# Nanobody variants against an Arthrobacter biotin-requiring enzyme

Target, a biotin-requiring enzyme from Arthrobacter (possibly one domain of it): MEILFPMMSGDPAEPGVLLEWRAPDGSAVAAYQVIAEVTVNKFDAEINTPVAGTLAWVVAEGDEVAQGAVIATIE

Starting nanobody, numbered sequentially along the chain: EVQLLESGGGEVQPGGSLRLSCAASGFALSIFIMSWYRQAPGKQREWVSVIDSRGSTNYAESVKGRFTISRDNAKNTLYLQMSSLRAEDTAVYYCTSFFSGAGGGGGDDTYWGQGTLVTVKP

Modelled complex:
Amino acid sequence: MEILFPMMSGDPAEPGVLLEWRAPDGSAVAAYQVIAEVTVNKFDAEINTPVAGTLAWVVAEGDEVAQGAVIATIE
Amino acid sequence: EVQLLESGGGEVQPGGSLRLSCAASGFALSIFIMSWYRQAPGKQREWVSVIDSRGSTNYAESVKGRFTISRDNAKNTLYLQMSSLRAEDTAVYYCTSFFSGAGGGGGDDTYWGQGTLVTVKP
């Protein structure tokens, strides 16, 4: 399952930032666990995984990320 | 199964108000980022508002001060209170939840609502 950077603003071209991973790369995560914190322009939000599985990061902390881009996978 | 069902759309006069509802089933909507989008005929889908798991909200500039996103965790329902409606607000309104690429993070129709039509008469 791919986890995407959520749309958080009216301009999809506006880049976001992955502020912090809340679970280690390669770790097991539970359904509904918070896995990351992200921001677009002054609005910060937590990202929860919808499923349990093994988390793999696709982007690094501090990376500028397009809204809608893949940030992680859960297997 | 995850399902989202929008309701509350209809025809209104300019300056009118409507409250849209999005009933969620198969998950607790309080856990995820929830969003409203809208799509006017012949236009691209436009983000309207977002509420995160902590209750923080944000709005598109075109609706700020007129629309309020909220939720009722006991009813597992997301709301959009719309006031001071204008002709440019005419659109099909969609709610989304956070999964796989659609608006709130999901990308397939299972995580999008069906939409509810709002028509503001000229």

All structures here are computed models of the binder with its target, and the outcomes drawn from them are predictions, not measurements.

## Step 1: F99G

F99G leaves the binder about as likely to bind, by the model, as the starting design, which remains the template for further swaps. In the binder's CDR3 loop, Phe99 rests against target Pro50. Glycine only grazes Pro50 and Thr49, and binder Phe98 loses its contact with target Ile3. The ring at position 99 seems dispensable here.

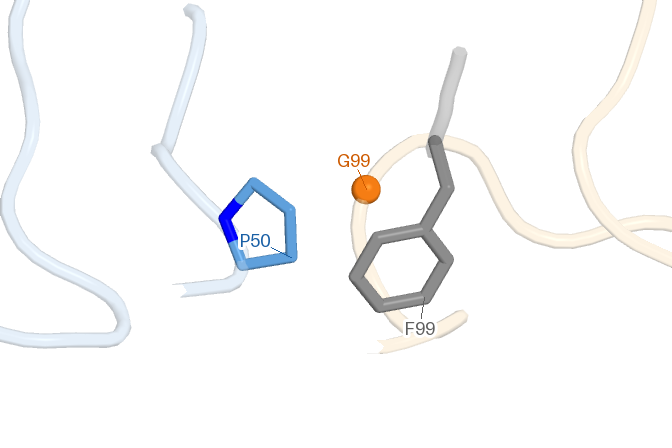
F99G beside target Pro50, with the old side chain in gray, the new in orange and the target in blue. Throughout, dashed lines are the polar contacts of just the one model drawn; only those that persist from model to model count as bonds in the text.

## Step 2: G26V+I33K+T57I

The model finds G26V+I33K+T57I far less likely to bind, and the swaps are dropped. In the template, CDR1 residue Ile33 sits against target Pro6 and Ala45, while binder Gly26 and Thr57 hardly reach the target. The variant cannot be placed reliably, so its contacts are unknown. A charged lysine on that nonpolar patch is a plausible cause, though the other swaps may share the blame.

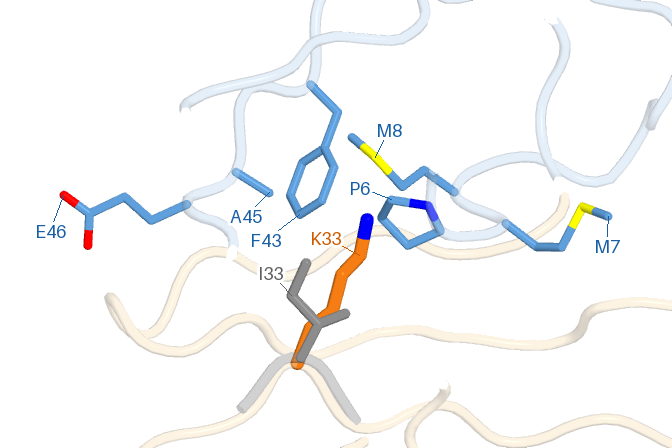
I33K, with the variant laid onto the earlier design's pose, near target Pro6, Met7, Phe43 and Ala45.

## Step 3: I31K+S100G+G105Y

With I31K+S100G+G105Y, the predicted chance of binding is about the same, and the template stays. Binder Lys31 keeps isoleucine's contact with target Tyr32 and adds a backbone hydrogen bond to target Asn48. Binder Phe27 also settles against Tyr32. In CDR3, Gly100 and Tyr105 only skim the target around Leu4, much like the residues they replace.

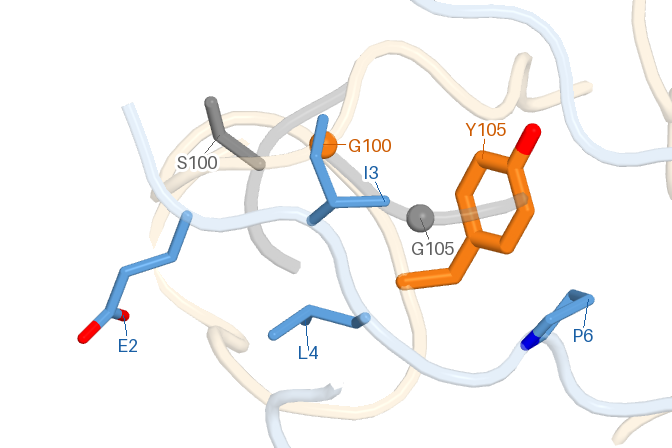
G105Y and S100G near target Glu2, Ile3, Leu4 and Pro6, with the old binder laid onto the new pose.

## Step 4: R54K+F99A

R54K+F99A makes binding neither more nor less likely in the model and is not kept. In CDR2, Arg54 forms a salt bridge with target Glu37 and lies against Glu46, whereas Lys54 holds neither. Ala99 lets go of target Pro50, while binder Val50 gains a contact with target Met8. The lost contacts may matter little, or the new one may offset them.

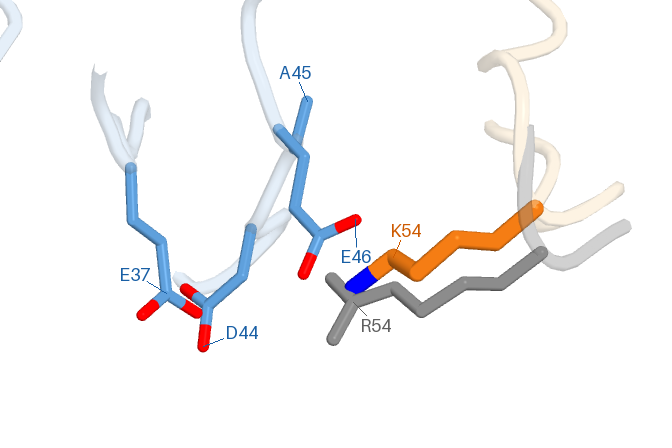
R54K with target Glu37, Asp44, Ala45 and Glu46.

## Step 5: I31N+R54K

The model rates I31N+R54K about as likely to bind as the template, which is retained. Binder Asn31 gives up the packing against target Tyr32 and just brushes Asn48. Lys54 stays against target Glu46 but lacks the bridge to Glu37, again suggesting that this charge pair is not essential.

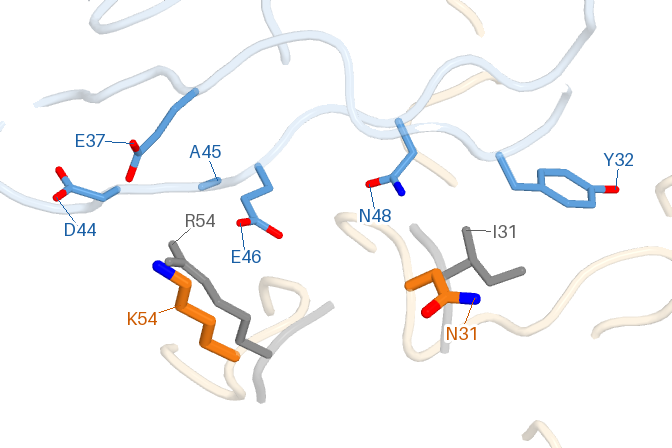
R54K and I31N with target Tyr32, Glu37, Glu46 and Asn48.

## Step 6: I33W+F98L

I33W+F98L is less likely to bind, by the model, and is set aside. The template's Ile33 covers target Pro6 and Ala45, and its Phe98 nestles among target Ile3, Leu4, Pro6 and Ile47. No dependable pose emerges for the variant. Both new residues are hydrophobic, so shape may be the trouble: tryptophan could crowd its site, or leucine could underfill the space left by the ring.

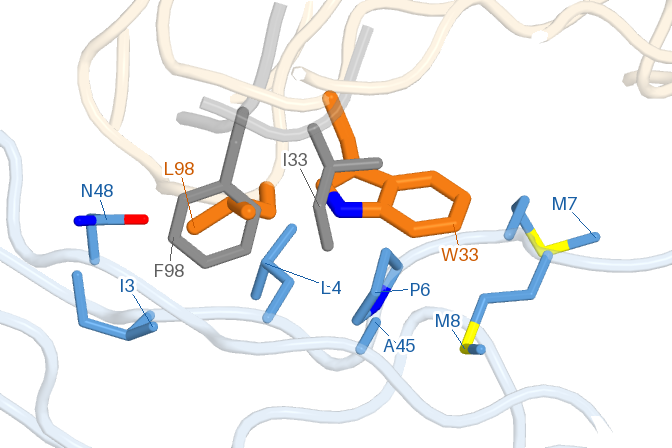
F98L and I33W with target Ile3, Leu4, Pro6 and Ala45.

## Step 7: I31K+F99G+S100G

The modelled likelihood of binding holds level with I31K+F99G+S100G, so the template is unchanged. Binder Lys31 trades packing against target Tyr32 for a backbone hydrogen bond to Asn48. Both new glycines make only glancing contact with target Pro50, and binder Phe98 parts from target Ile3 and Ile47. These losses carry no evident net cost.

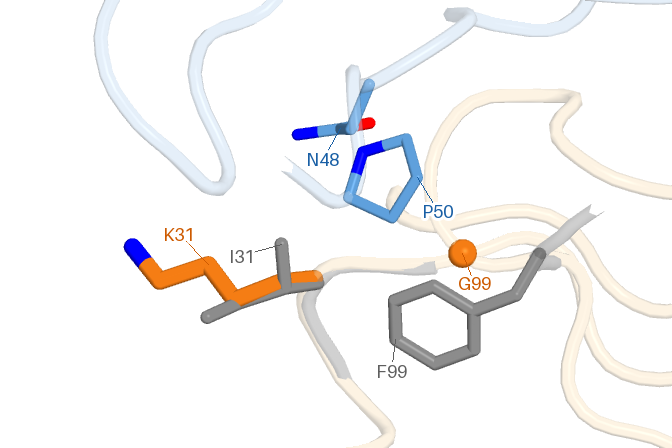
F99G and I31K near target Asn48 and Pro50, with the old binder laid onto the new pose.

## Step 8: I31K+F99G

I31K+F99G is predicted to be about as likely to bind as the template and is not carried forward. Binder Lys31 leaves target Tyr32 and merely grazes Asn48, Gly99 has little hold on target Pro50, and binder Phe98 again loses target Ile3 and Ile47. Comparison with step 7 suggests that S100G adds little in this setting.

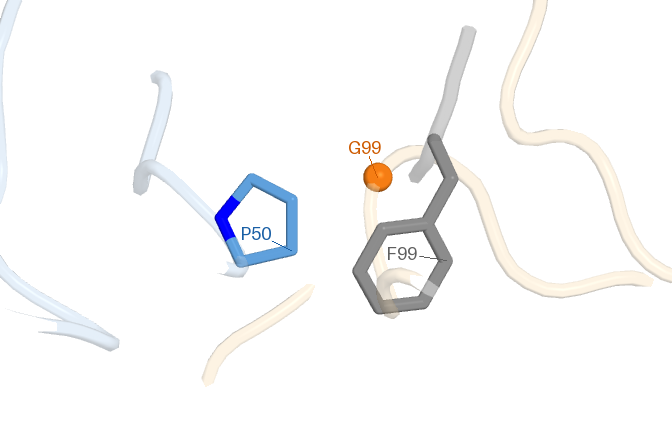
F99G next to target Pro50.

## Step 9: F99L+G105V

For F99L+G105V, the model sees no real change in the chance of binding, and the template stands. Binder Leu99 takes over phenylalanine's contact with target Pro50, so that contact needs no aromatic ring. Val105 finds no lasting partner, where glycine had faintly touched target Leu4.

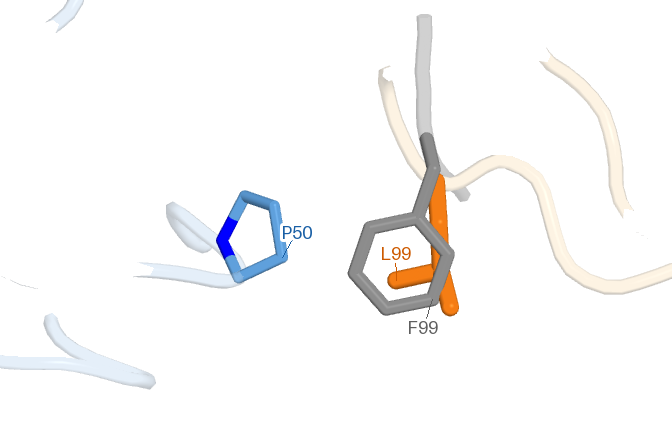
F99L next to target Pro50.

## Step 10: F27I+F32V+S35T

Binding is about equally likely with F27I+F32V+S35T, according to the model, and these CDR1 swaps are not kept. Binder Phe32 spans target Tyr32, Asn48 and Pro50, but the smaller valine scarcely reaches Asn48. Binder Ile27 meets target Tyr32, and Thr35 loses serine's faint touch on target Met7. Framework Trp47 gains a hydrogen bond to the Met7 backbone, so gains and losses may balance.

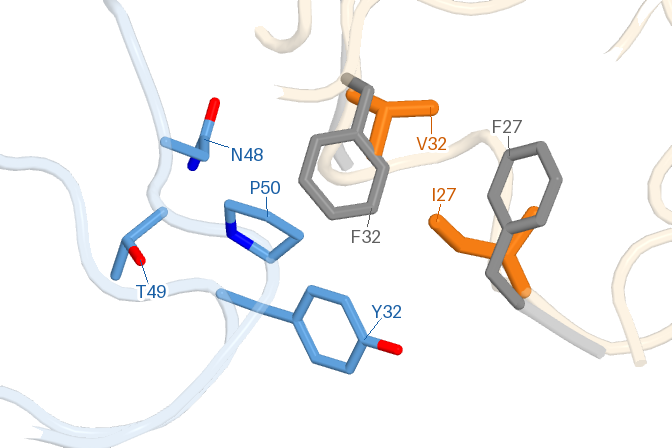
F32V and F27I with target Tyr32, Asn48, Thr49 and Pro50.

## Step 11: R54K+S100G

R54K+S100G does not appreciably move the predicted likelihood of binding, and the template stays. This time binder Lys54 preserves both the salt bridge to target Glu37 and the contact with Glu46, as suits another long, positive side chain. Gly100 touches the target only lightly, and binder Phe98 loses target Ile3.

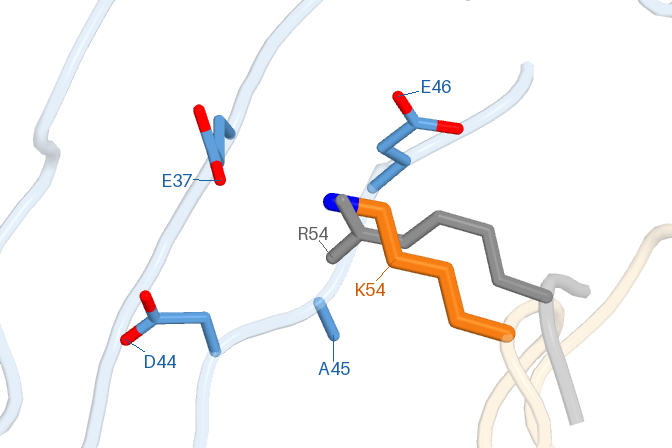
R54K beside target Glu37, Asp44, Ala45 and Glu46.

## Step 12: A28P+I33L+S100G

A28P+I33L+S100G is more likely to bind, by the model, and becomes the template. Binder Pro28 lies against target Tyr32, where alanine had no stable contact. Leu33 keeps target Pro6 but not Ala45, and Gly100 sheds serine's slight contacts with target Met1 and Glu2. Proline often packs well on aromatic rings and may also stiffen CDR1, but no one swap can be credited.

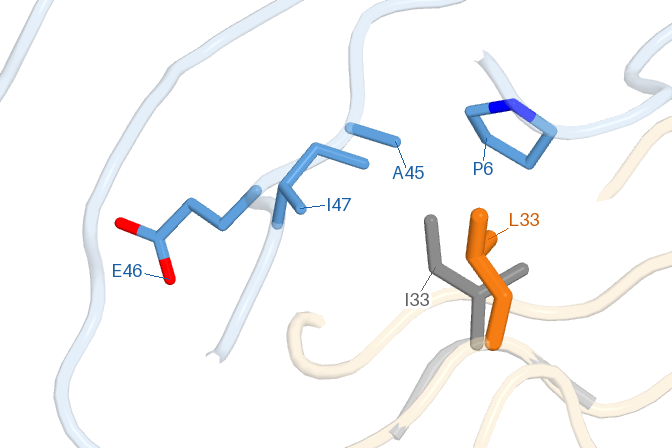
I33L with target Pro6, Ala45, Glu46 and Ile47.

## Step 13: F32D

In the model, F32D is about as likely to bind as the new template, and it is not adopted. Binder Asp32 abandons the ring's contacts with target Tyr32, Asn48 and Pro50, while binder Phe99 picks up Asn48. As in step 10, the interface appears to manage without a large side chain here.

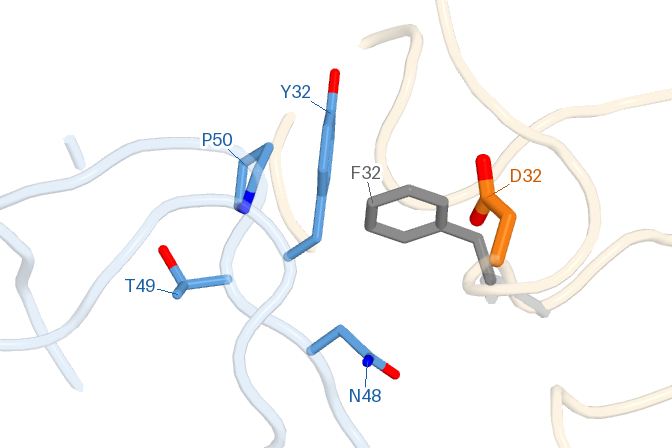
F32D with target Tyr32, Asn48, Thr49 and Pro50.

## Step 14: F99G

On this template, F99G raises the predicted likelihood of binding and is carried forward. Binder residue 99 leaves target Pro50 and, as glycine, lightly touches Pro6 and Met7. Binder Phe98 takes over Pro50, and Trp47 both packs against target Met7 and hydrogen-bonds to its backbone. Binder Phe32, Asp52 and Arg54 lose their packing against target Pro50, Ala45 and Glu46, respectively.

Removing the ring may let CDR3 settle differently. The same swap is neutral in step 1, so its benefit appears to depend on the changes from step 12.

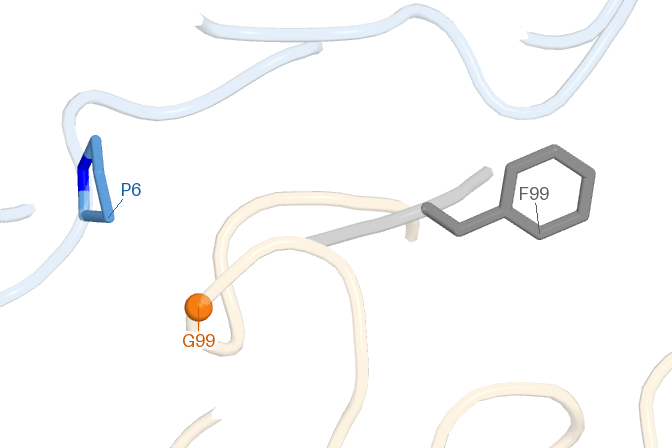
F99G near target Pro6, with the old binder laid onto the new pose.

## Step 15: S53F

S53F makes the design less likely to bind in the model and is discarded. In CDR2, Ser53 only grazes target Glu46, whereas phenylalanine presses against it. Binder Phe98 shifts from target Pro50 to Pro6, and binder Ala102 also loses Pro50. A bulky nonpolar ring is probably a poor neighbour for the carboxylate, and may disturb how CDR3 sits.

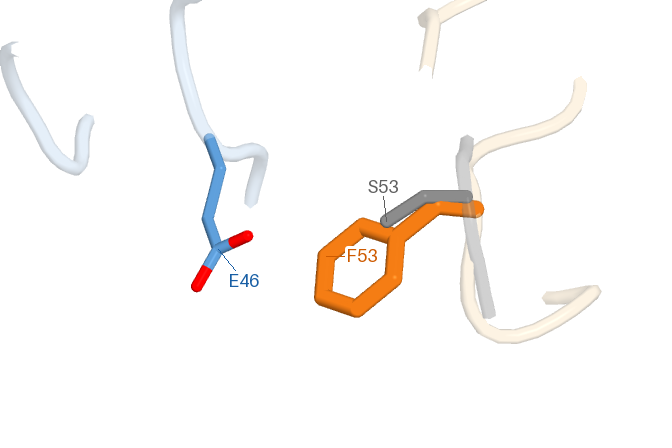
S53F beside target Glu46.

## Step 16: N58I+F98Y

By the model, N58I+F98Y is far less likely to bind, and the template is retained. Binder Ile58 still meets target Phe43 but loses asparagine's hydrogen bond to the Met8 backbone. Binder Phe98 lies against target Tyr32, Asn48 and Pro50, while Tyr98 just brushes Leu4.

The pose shifts. Binder Trp47 and Gly101 lose hydrogen bonds to the target backbone at Met7 and Leu4, and Ala102 leaves target Pro50. New contacts from binder Phe32 to Pro50 and from Ser53 to target Glu46 do not compensate. The missing amide, a hydroxyl that is hard to bury, or both could be responsible.

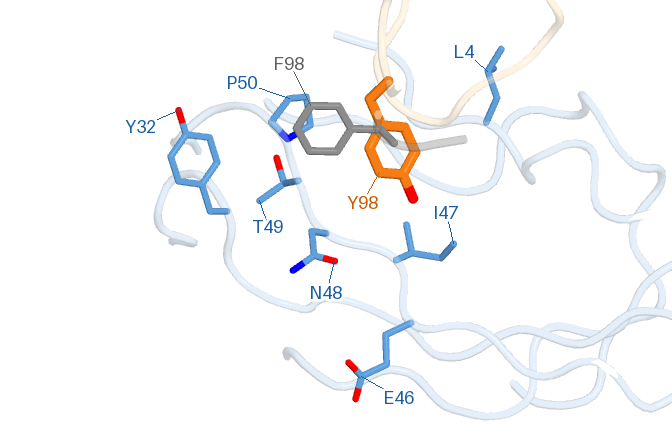
F98Y with target Leu4, Tyr32, Asn48 and Pro50.

## Step 17: F32A+D52N

The model judges F32A+D52N more likely to bind, and both swaps are kept. Binder Asn52 retains aspartate's contact with target Phe43, adds Ala45 and hydrogen-bonds to the Asp44 backbone. Binder Ser53 gains a hydrogen bond to target Glu46. Ala32 gives up target Tyr32 and barely reaches Asn48, while binder Gly101 and Ala102 lose their holds on target Leu4 and Pro50.

A neutral amide can donate a hydrogen bond and plausibly suits this acidic strand better than a carboxylate. Since D52N is not tested alone, F32A may also contribute.

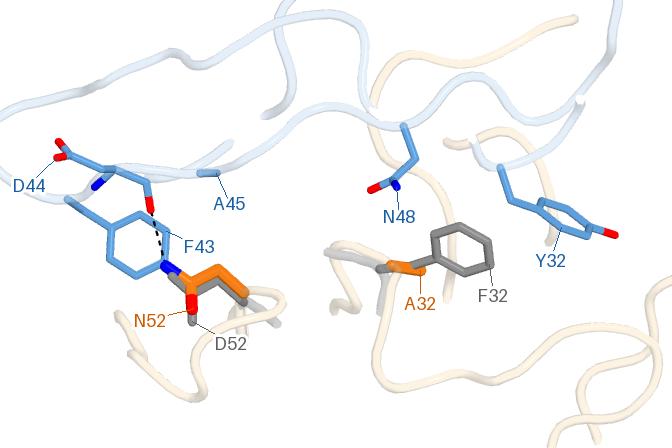
D52N and F32A with target Tyr32, Phe43, Asp44, Ala45 and Asn48.

## Final design: A28P+F32A+I33L+D52N+F99G+S100G

The design from step 17 is the best of the series. By the model, it is far more likely to bind than the start, and its interface is predicted with confidence.

Final sequence: EVQLLESGGGEVQPGGSLRLSCAASGFPLSIALMSWYRQAPGKQREWVSVINSRGSTNYAESVKGRFTISRDNAKNTLYLQMSSLRAEDTAVYYCTSFGGGAGGGGGDDTYWGQGTLVTVKP

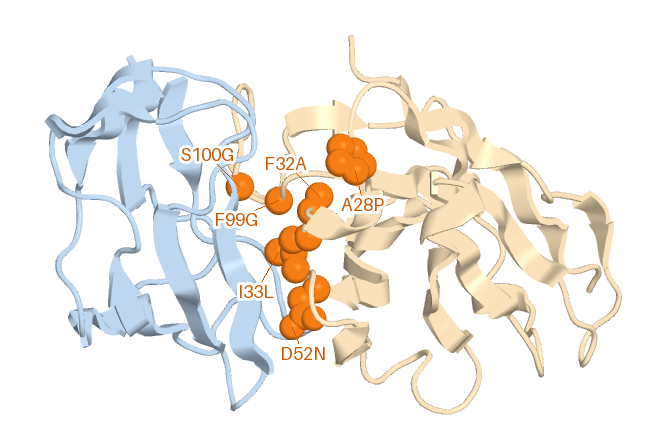
The whole final complex, with the target in pale blue, the binder in pale orange and side chains that differ from the start as orange spheres.

## What this target wants from a binder

The predictions favor nonpolar contacts bordered by hydrogen bonds to the target's backbone. At binder position 33, they favor leucine or isoleucine over target Pro6 and Ala45. At 98, they favor phenylalanine, which ends up against target Tyr32, Asn48 and Pro50. Binder Trp47 covers the target loop from Met7 to Gly10, while binder Val50, Asn52, Ser56 and Asn58 gather around target Phe43. Binder Trp47, Asn52, Asn58 and Gly100 bond to the target backbone at Met7, Asp44, Met8 and Leu4, respectively.

Facing the target's acidic residues, the favored CDR2 is polar, with a neutral amide at 52 and a small hydrogen-bonding residue at 53. Binder Arg54 bridges to target Glu37 and Glu46 despite the nearby positive charge of target Arg22, though lysine is tolerated on the starting template. Binder positions 31, 32 and 105 accept varied side chains, and glycine at 99 is favored once Pro28, Leu33 and Gly100 are present.

The predictions argue most directly against phenylalanine at binder position 53. They also disfavor designs with lysine or tryptophan at 33, leucine or tyrosine at 98, or isoleucine at 58, although each of these is seen only alongside other swaps.